# Side-chain replacements in a minibinder against a Ceratocystis extracellular serine-rich protein

The target was the extracellular serine-rich protein from Ceratocystis.

Target sequence: MQFALTTLLAATAVLAAPSKTTGNSPSLVRREASTHTVVVSDEKFLPRRTEAEIGDSVLFVFLKGKHAVLESTYNSPCAYLEGGFSSGTLDIKNPAEAESFYIEIMDNEPIWFYNGAEKRCHEKGIVGAINSPESSEKSVGKLEKAAKQKSITQSINFSVGVTWV

Starting binder sequence: MSEEKREILKRLVREAMKMGGASDLGEAFAQMAMPAELPPEEREEYESFINSLTDEEYEEAKEIAREEYKRAKEANQ

A model of the two together, with the target as the first chain:
């Protein structure tokens, strides 16, 4: 498997690609979609918080070890949101040969997720967020604290809602 | 972040650029922590560095990486 994108793309260009504008000004210029990489280790997501626009992708890349990236709600960390995305449970022996997955960002609502392998969520607080409010009652820091008060990390063995690369 | 962490980051960025560059810092981290091409000791160093970063240090690292990339581009003129 080819892991790396071999080209550094500066996302500074405005492409003349005019036919439709989604969620932006009525300009005829279409914004180039960005990919946001999240590294998954047995100790954290890095970064824990990602900001992404509609049309962007968030790519999860795995270091060695057992992992699962599962969607939750803010109020129920460490519990899988029924119908949310799931990588399933992975056991990564050689990261250079491991698949990655991405999800596409379809709206501006916050997305909350956790590492569902072993006891990662409730013992280590391994949680993350996309587009979470920066200075409100709902933050990734508060999600982590709530996660560490749980007694179980729910794991799921099937993959849904993700695109493997 | 500490000067020690900054030096590890700068080396990581320079090595990622030799591999064709990365579109964001997370991609650079993945390129340096994953590959069969690096000696095991070097991979472990980068993995340990990645695991050591706080949220605040990650944000600082993005700016440092941007500056390293700019410096490397200017040196190649």
């Amino acid at each position: 498997m080819q892991f790396a994108l071999t080209t550094l793309l500066a996302a500074t260009a405005v492409l003349a690609a005019p036919s439709k504008t989604t969620g932006n000004s009525p300009s005829l210029v279409r914004r180039e979609a960005s990919t946001h990489t999240v590294v998954v280790s047995d100790e954290k997501f890095l970064p824990r918080r990602t900001e992404a626009e509609i049309g962007d992708s968030v790519l999860f890349v795995f270091l060695k070890g057992k992992h699962a990236v599962l969607e939750s709600t803010y109020n129920s960390p460490c519990a899988y949101l029924e119908g949310g995305f799931s990588s399933g449970t992975l056991d990564i022996k050689n990261p250079a040969e491991a698949e990655s997955f991405y999800i596409e960002i379809m709206d501006n609502e916050p997305i909350w997720f956790y590492n569902g392998a072993e006891k990662r969520c409730h013992e280590k607080g391994i949680v993350g967020a996309i587009n979470s409010p920066e200075s409100s009652e709902k933050s990734v820091g508060k999600l982590e604290k709530a996660a560490k008060q749980k007694s179980i990390t729910q794991s799921i063995n099937f993959s849904v809602g993700v695109t493997w690369v | 972040m500490s000067e020690e962490k900054r030096e590890i980051l700068k080396r990581l960025v320079r090595e990622a650029m030799k591999m064709g560059g990365a579109s964001d810092l997370g991609e650079a981290f993945a390129q340096m922590a994953m590959p069969a091409e690096l000696p095991p000791e070097e991979r472990e160093e980068y993995e340990s560095f990645i695991n050591s970063l706080t949220d605040e240090e990650y944000e600082e690292a993005k700016e440092i990486a941007r500056e390293e990339y700019k410096r490397a581009k200017e040196a190649n003129q």

All structures and binding effects were predicted by computation, and none was measured.

## The polar contacts near target residues 41 to 48

Applied to the starting sequence, the replacement of asparagine 51 to aspartate was predicted to disfavor binding. Asn51, in binder helix 3, hydrogen-bonded to target Ser41, lay against Glu43 and made a backbone hydrogen bond with Lys44. Aspartate kept these contacts, although the binder shifted and its Pro35 reached target Ala96. The likely cost was a negative charge beside the target's acidic Asp42 and Glu43.

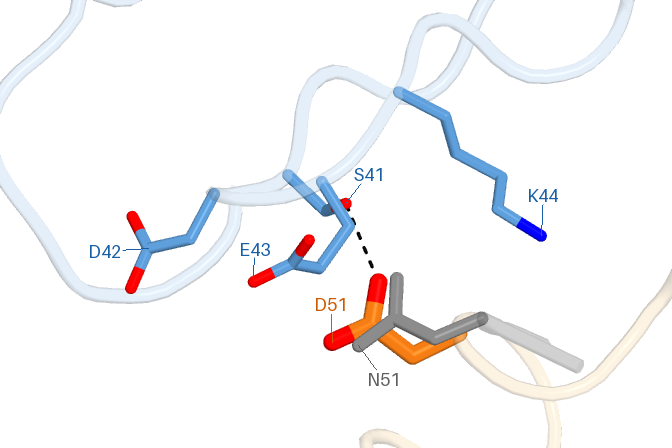
Binder asparagine 51 (gray) to aspartate (orange), with target Ser41, Asp42, Glu43 and Lys44 in blue. Each close-up shows one of several predicted models, with close polar atoms joined by dashes; the description keeps to bonds found in a majority of the models.

According to the prediction, the aspartate 55 to methionine design bound far worse than the parent sequence, which was still the starting one. Asp55, in binder helix 4, had formed a salt bridge with target Arg48. With uncharged methionine the binder could not be placed reliably, suggesting that the charge pair helped anchor it.

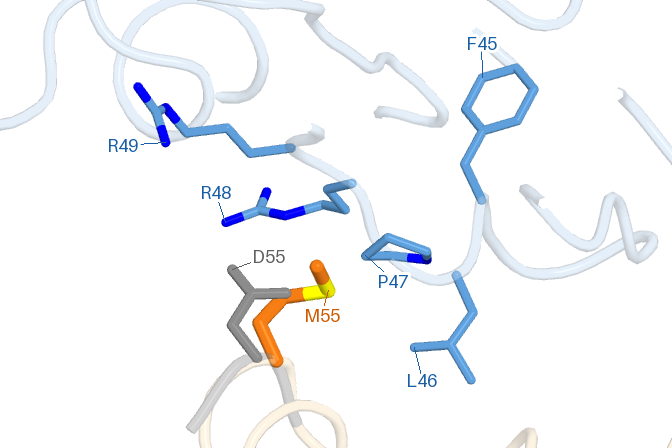
Aspartate 55 to methionine, overlaid on the parent pose, with target Leu46, Pro47, Arg48 and Arg49.

## The loop and helix facing target Thr37 and Val61

The serine 23 to tyrosine design was expected to bind less tightly than the parent sequence. Ser23, in a binder loop, had grazed target Leu8, whereas tyrosine rested against Leu9. The binder moved, gaining contacts from Asp55 to target Pro47 and the Arg48 backbone, and from Tyr58 to the Thr37 backbone. However, binder Asp24 lost its hydrogen bond to the Thr37 backbone, and binder Phe29 and Ala30 left target Leu46 and Val61, respectively. These losses apparently outweighed the gains.

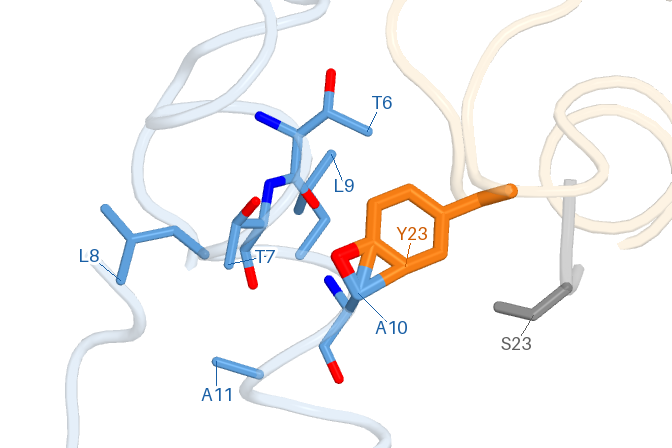
Serine 23 to tyrosine, with the parent overlaid on the new pose, beside target residues Thr6 to Ala11.

Modelled with the target, a design combining aspartate 24 to arginine, isoleucine 50 to glutamine and aspartate 55 to alanine seemed a much weaker binder. In the parent, loop residue Asp24 hydrogen-bonded to target Thr37, Ile50 in helix 3 brushed target Lys44 and Leu46, and Asp55 paired with target Arg48. No dependable binding arrangement emerged. Losing the salt bridge may have sufficed, but the replacements could not be separated.

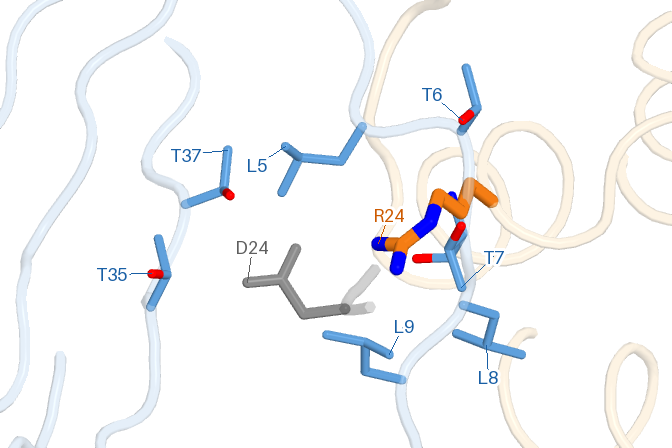
Aspartate 24 to arginine, overlaid on the parent pose, with target Leu5 to Leu9, Thr35 and Thr37.

The computed effect of glycine 26 to alanine on binding was favorable. Gly26, in binder helix 2, had scarcely reached target Thr37 and Val39, while the added methyl group packed against Thr37 and Val61. As the binder resettled, Ala30 moved from target Val61 to Pro95, Met34 met target Ala96, and Asp55 met target Pro47. Binder Asp24 lost its bond to the Thr37 backbone, and Phe29 left target Leu46. Alanine probably filled a small gap over the target's strands, and may also have steadied the helix. This design became the parent sequence.

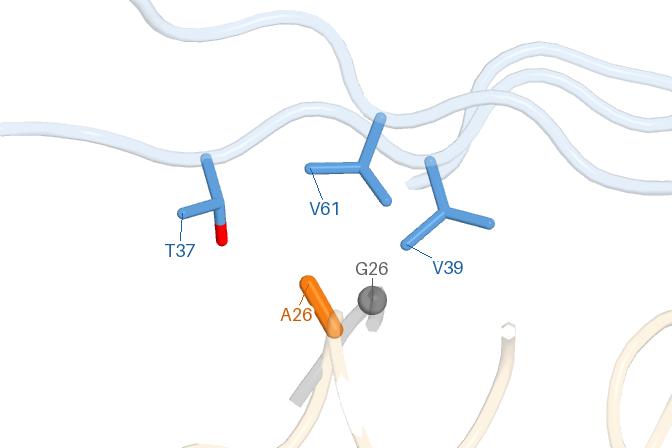
Glycine 26 to alanine, with the earlier binder overlaid on the new pose, beside target Thr37, Val39 and Val61.

## Binder helices 2 and 3 along the target's strands

With phenylalanine 29 to glutamine, glutamine 31 to glutamate and asparagine 51 to aspartate applied, predicted binding was greatly reduced. In helix 2 of the parent, Phe29 lay on target Val39 and Gln31 lightly touched target Ala96, while Asn51 held its contacts with target Ser41, Glu43 and Lys44. The new complex could not be modelled with confidence. Removing an aromatic contact and adding negative charge could both have contributed.

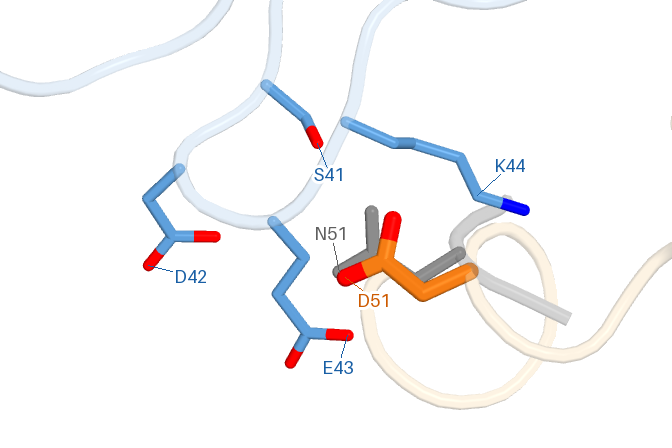
Asparagine 51 to aspartate, overlaid on the parent pose, with target Ser41 to Lys44.

Applied together to the parent sequence, alanine 26 to glycine, proline 35 to serine and asparagine 51 to glutamate disfavored binding in the prediction. Gly26 gave up the packing on target Thr37 and Val61, and loop residue Ser35 lost proline's contact with target Lys64. Glu51 kept the backbone bond to target Lys44 but touched Ser41 without hydrogen-bonding to it. Binder Asp24, Phe29 and Ala30 regained their starting contacts, and Ile50 left target Leu63. This was consistent with undoing the benefit of Ala26, although no replacement was isolated.

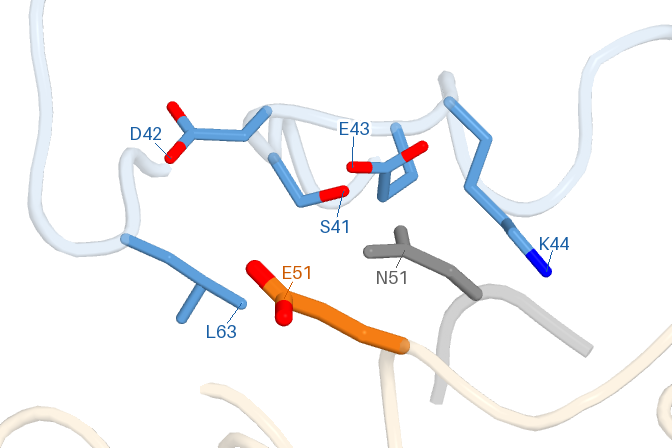
Asparagine 51 to glutamate, with target Ser41 to Lys44 and Leu63.

## The surface around target Leu63 and Pro95

According to the prediction, the alanine 33 to methionine design bound far worse than the parent sequence. Ala33, in binder helix 2, had been in marginal contact with target Leu63, Lys64 and Pro95. Methionine only grazed Leu63, the binder shifted, and its Tyr58 came off target Val39. The longer side chain may not have fitted the parent arrangement.

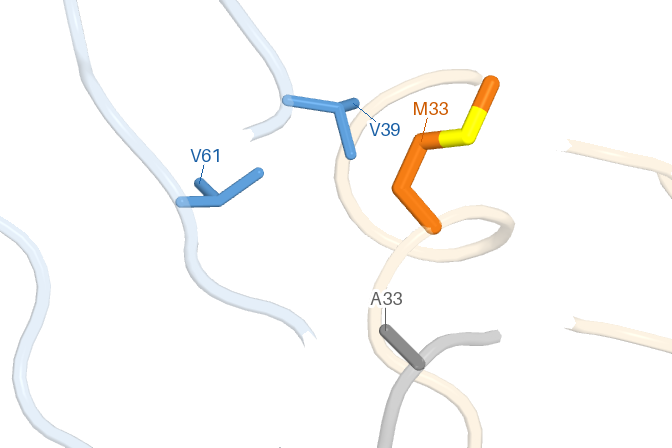
Alanine 33 to methionine, with the parent overlaid on the new pose, and target Val39 and Val61.

The combined effect of methionine 34 to alanine, alanine 36 to proline and tyrosine 69 to arginine on predicted binding was favorable. In the binder loop after helix 2, Met34 had lain against target Asn94 and Ala96, whereas Ala34 sat on Pro95. Pro36 lightly touched target Asn94, where alanine had made no lasting contact. Position 69, in helix 4, had no persistent contact before or after. A closer-fitting, stiffer loop was a plausible explanation, but no single replacement could be credited. All three were carried into the new parent sequence.

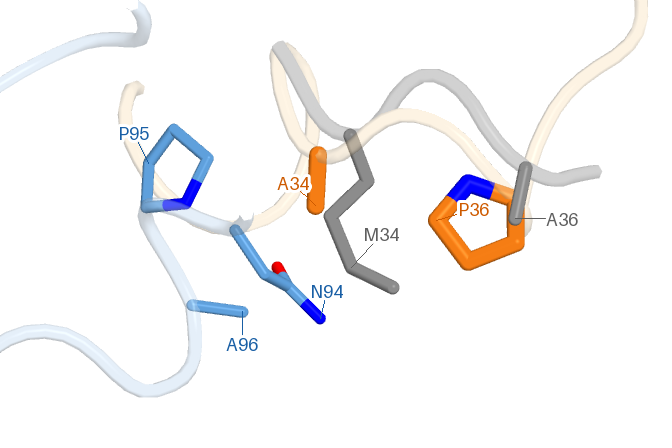
Methionine 34 to alanine and alanine 36 to proline, with target Asn94, Pro95 and Ala96.

A design with glutamate 15 to aspartate, phenylalanine 29 to isoleucine and glutamate 37 to aspartate was expected to bind less tightly than the parent sequence. Binder positions 15, in helix 1, and 37, in a loop, made no stable target contact in either form. Phe29 had only skimmed target Val39, Leu46 and Leu63. Isoleucine packed against Val39 and Leu63, but binder Ile50 lost its own contact with Leu63. That exchange did not clearly explain the decline.

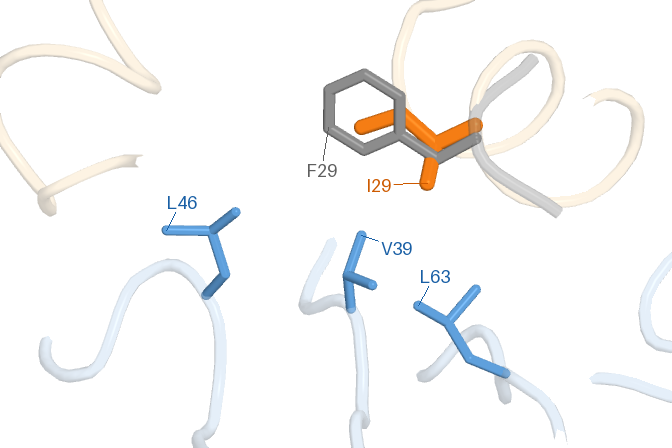
Phenylalanine 29 to isoleucine, with target Val39, Leu46 and Leu63.

## The central contacts and the binder's periphery

Modelled in the complex, the alanine 26 to leucine design appeared to be a much weaker binder. Ala26 had fitted against target Thr37 and Val61, but leucine found no steady partner. The binder shifted, separating its Ala30 from target Pro95 and breaking a hydrogen bond from its Tyr58 to target Thr37. The space that accepted a methyl group was probably too small for leucine.

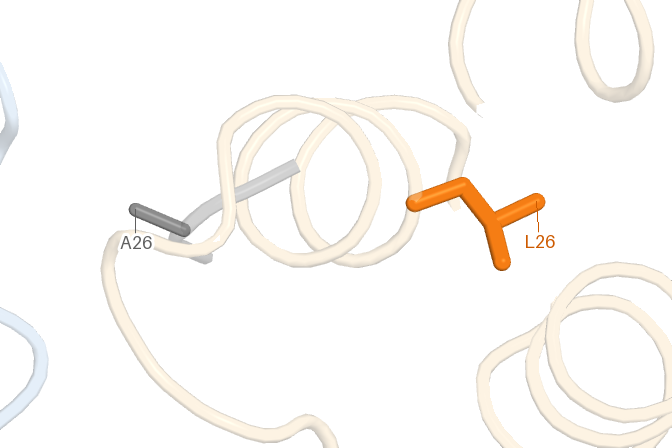
Alanine 26 to leucine, with the parent overlaid on the new pose and no target residue near enough to draw.

With serine 23 to glutamine, asparagine 51 to aspartate and lysine 62 to arginine applied, modelled binding was reduced. Binder position 23 had no lasting contact either way, and Arg62 in helix 4 brushed target Thr35 as well as the Thr37 that lysine had grazed. Asp51 retained the contacts of asparagine, so its charge was again the suspected cause, though not an isolated one.

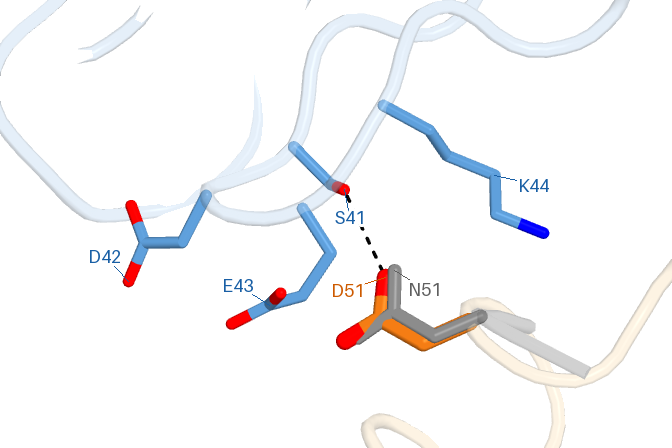
Asparagine 51 to aspartate, with target Ser41, Asp42, Glu43 and Lys44.

Applied to the parent sequence, arginine 6 to lysine was predicted to be roughly neutral for binding. Neither side chain at this helix 1 position engaged the target, and the positive charge was conserved. The parent sequence was retained.

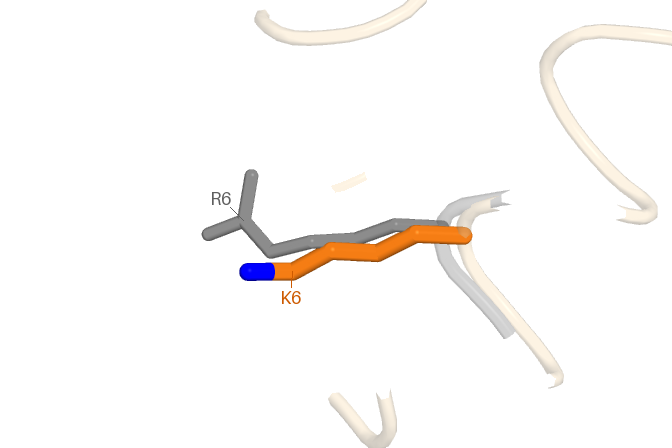
Arginine 6 to lysine, with no target residue near enough to draw.

According to the prediction, asparagine 51 to aspartate alone made this parent sequence bind far worse. The contacts with target Ser41, Glu43 and Lys44 persisted, but the binder moved. Its Ala26, Ala30 and Ile50 lost their packing on target Val61, Pro95 and Leu63, respectively, while Asp24, Phe29 and Ala30 resumed their starting contacts. Repulsion from the acidic target loop may have dislodged the fit gained with Ala26, which would account for a larger penalty than in the starting sequence.

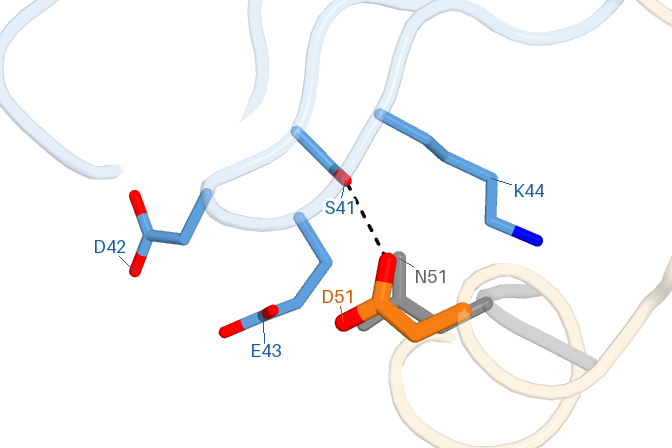
Asparagine 51 to aspartate, beside target residues Ser41 to Lys44.

Modelled with the target, a design combining alanine 26 to valine, glutamine 31 to glutamate and alanine 34 to arginine seemed a much weaker binder. Val26 lost the packing on target Thr37 and Val61, and Glu31 grazed target Thr37 instead of Ala96. Arg34 left target Pro95 and hydrogen-bonded to the Ala98 backbone. In the shifted complex, binder Pro35 met target Leu63 and Pro95, and binder Glu37 met Ala96, but Ala30 lost target Pro95 and Tyr58 lost its bond to target Thr37. The same losses had accompanied Leu26, pointing to crowding at position 26 without proving it.

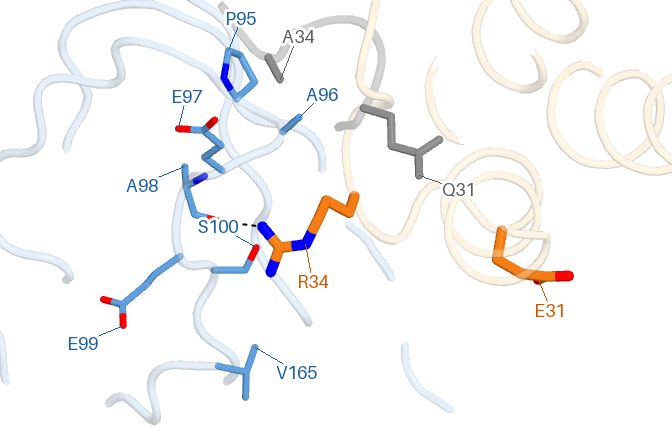
Alanine 34 to arginine and glutamine 31 to glutamate, with the parent overlaid on the new pose, beside target Pro95 to Ser100 and Val165.

## The interface as a whole

The best design carried glycine 26 to alanine, methionine 34 to alanine, alanine 36 to proline and tyrosine 69 to arginine. It was predicted to bind far better than the starting sequence, and its interface was modelled with confidence.

Final binder sequence: MSEEKREILKRLVREAMKMGGASDLAEAFAQMAAPPELPPEEREEYESFINSLTDEEYEEAKEIAREERKRAKEANQ

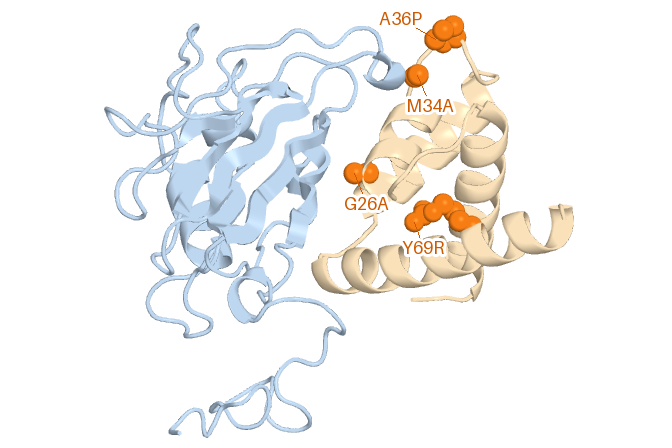
The final complex, with the target pale blue, the binder pale orange and the side chains that differ from the start as orange spheres.

The predictions favored small side chains along binder helix 2 and the following loop. Alanine at 26, against target Thr37 and Val61, did better than glycine or leucine. Ala30 and Ala34 covered target Pro95, although Ala34 was favored only as part of a set with Pro36 and Arg69.

The polar contacts called for neutral asparagine at binder position 51, beside target Ser41 to Lys44, and aspartate at 55, beside target Arg48. The remaining interface came from binder Ile50 on target Leu63, Leu53 on target Lys44 and Leu46, and Tyr58 on target Thr37, Val39, Leu46 and Pro47, though none of these largely hydrophobic binder residues was varied alone. The predictions argued most clearly against bulk at positions 26 and 33, negative charge at 51, and removal of the aspartate at 55.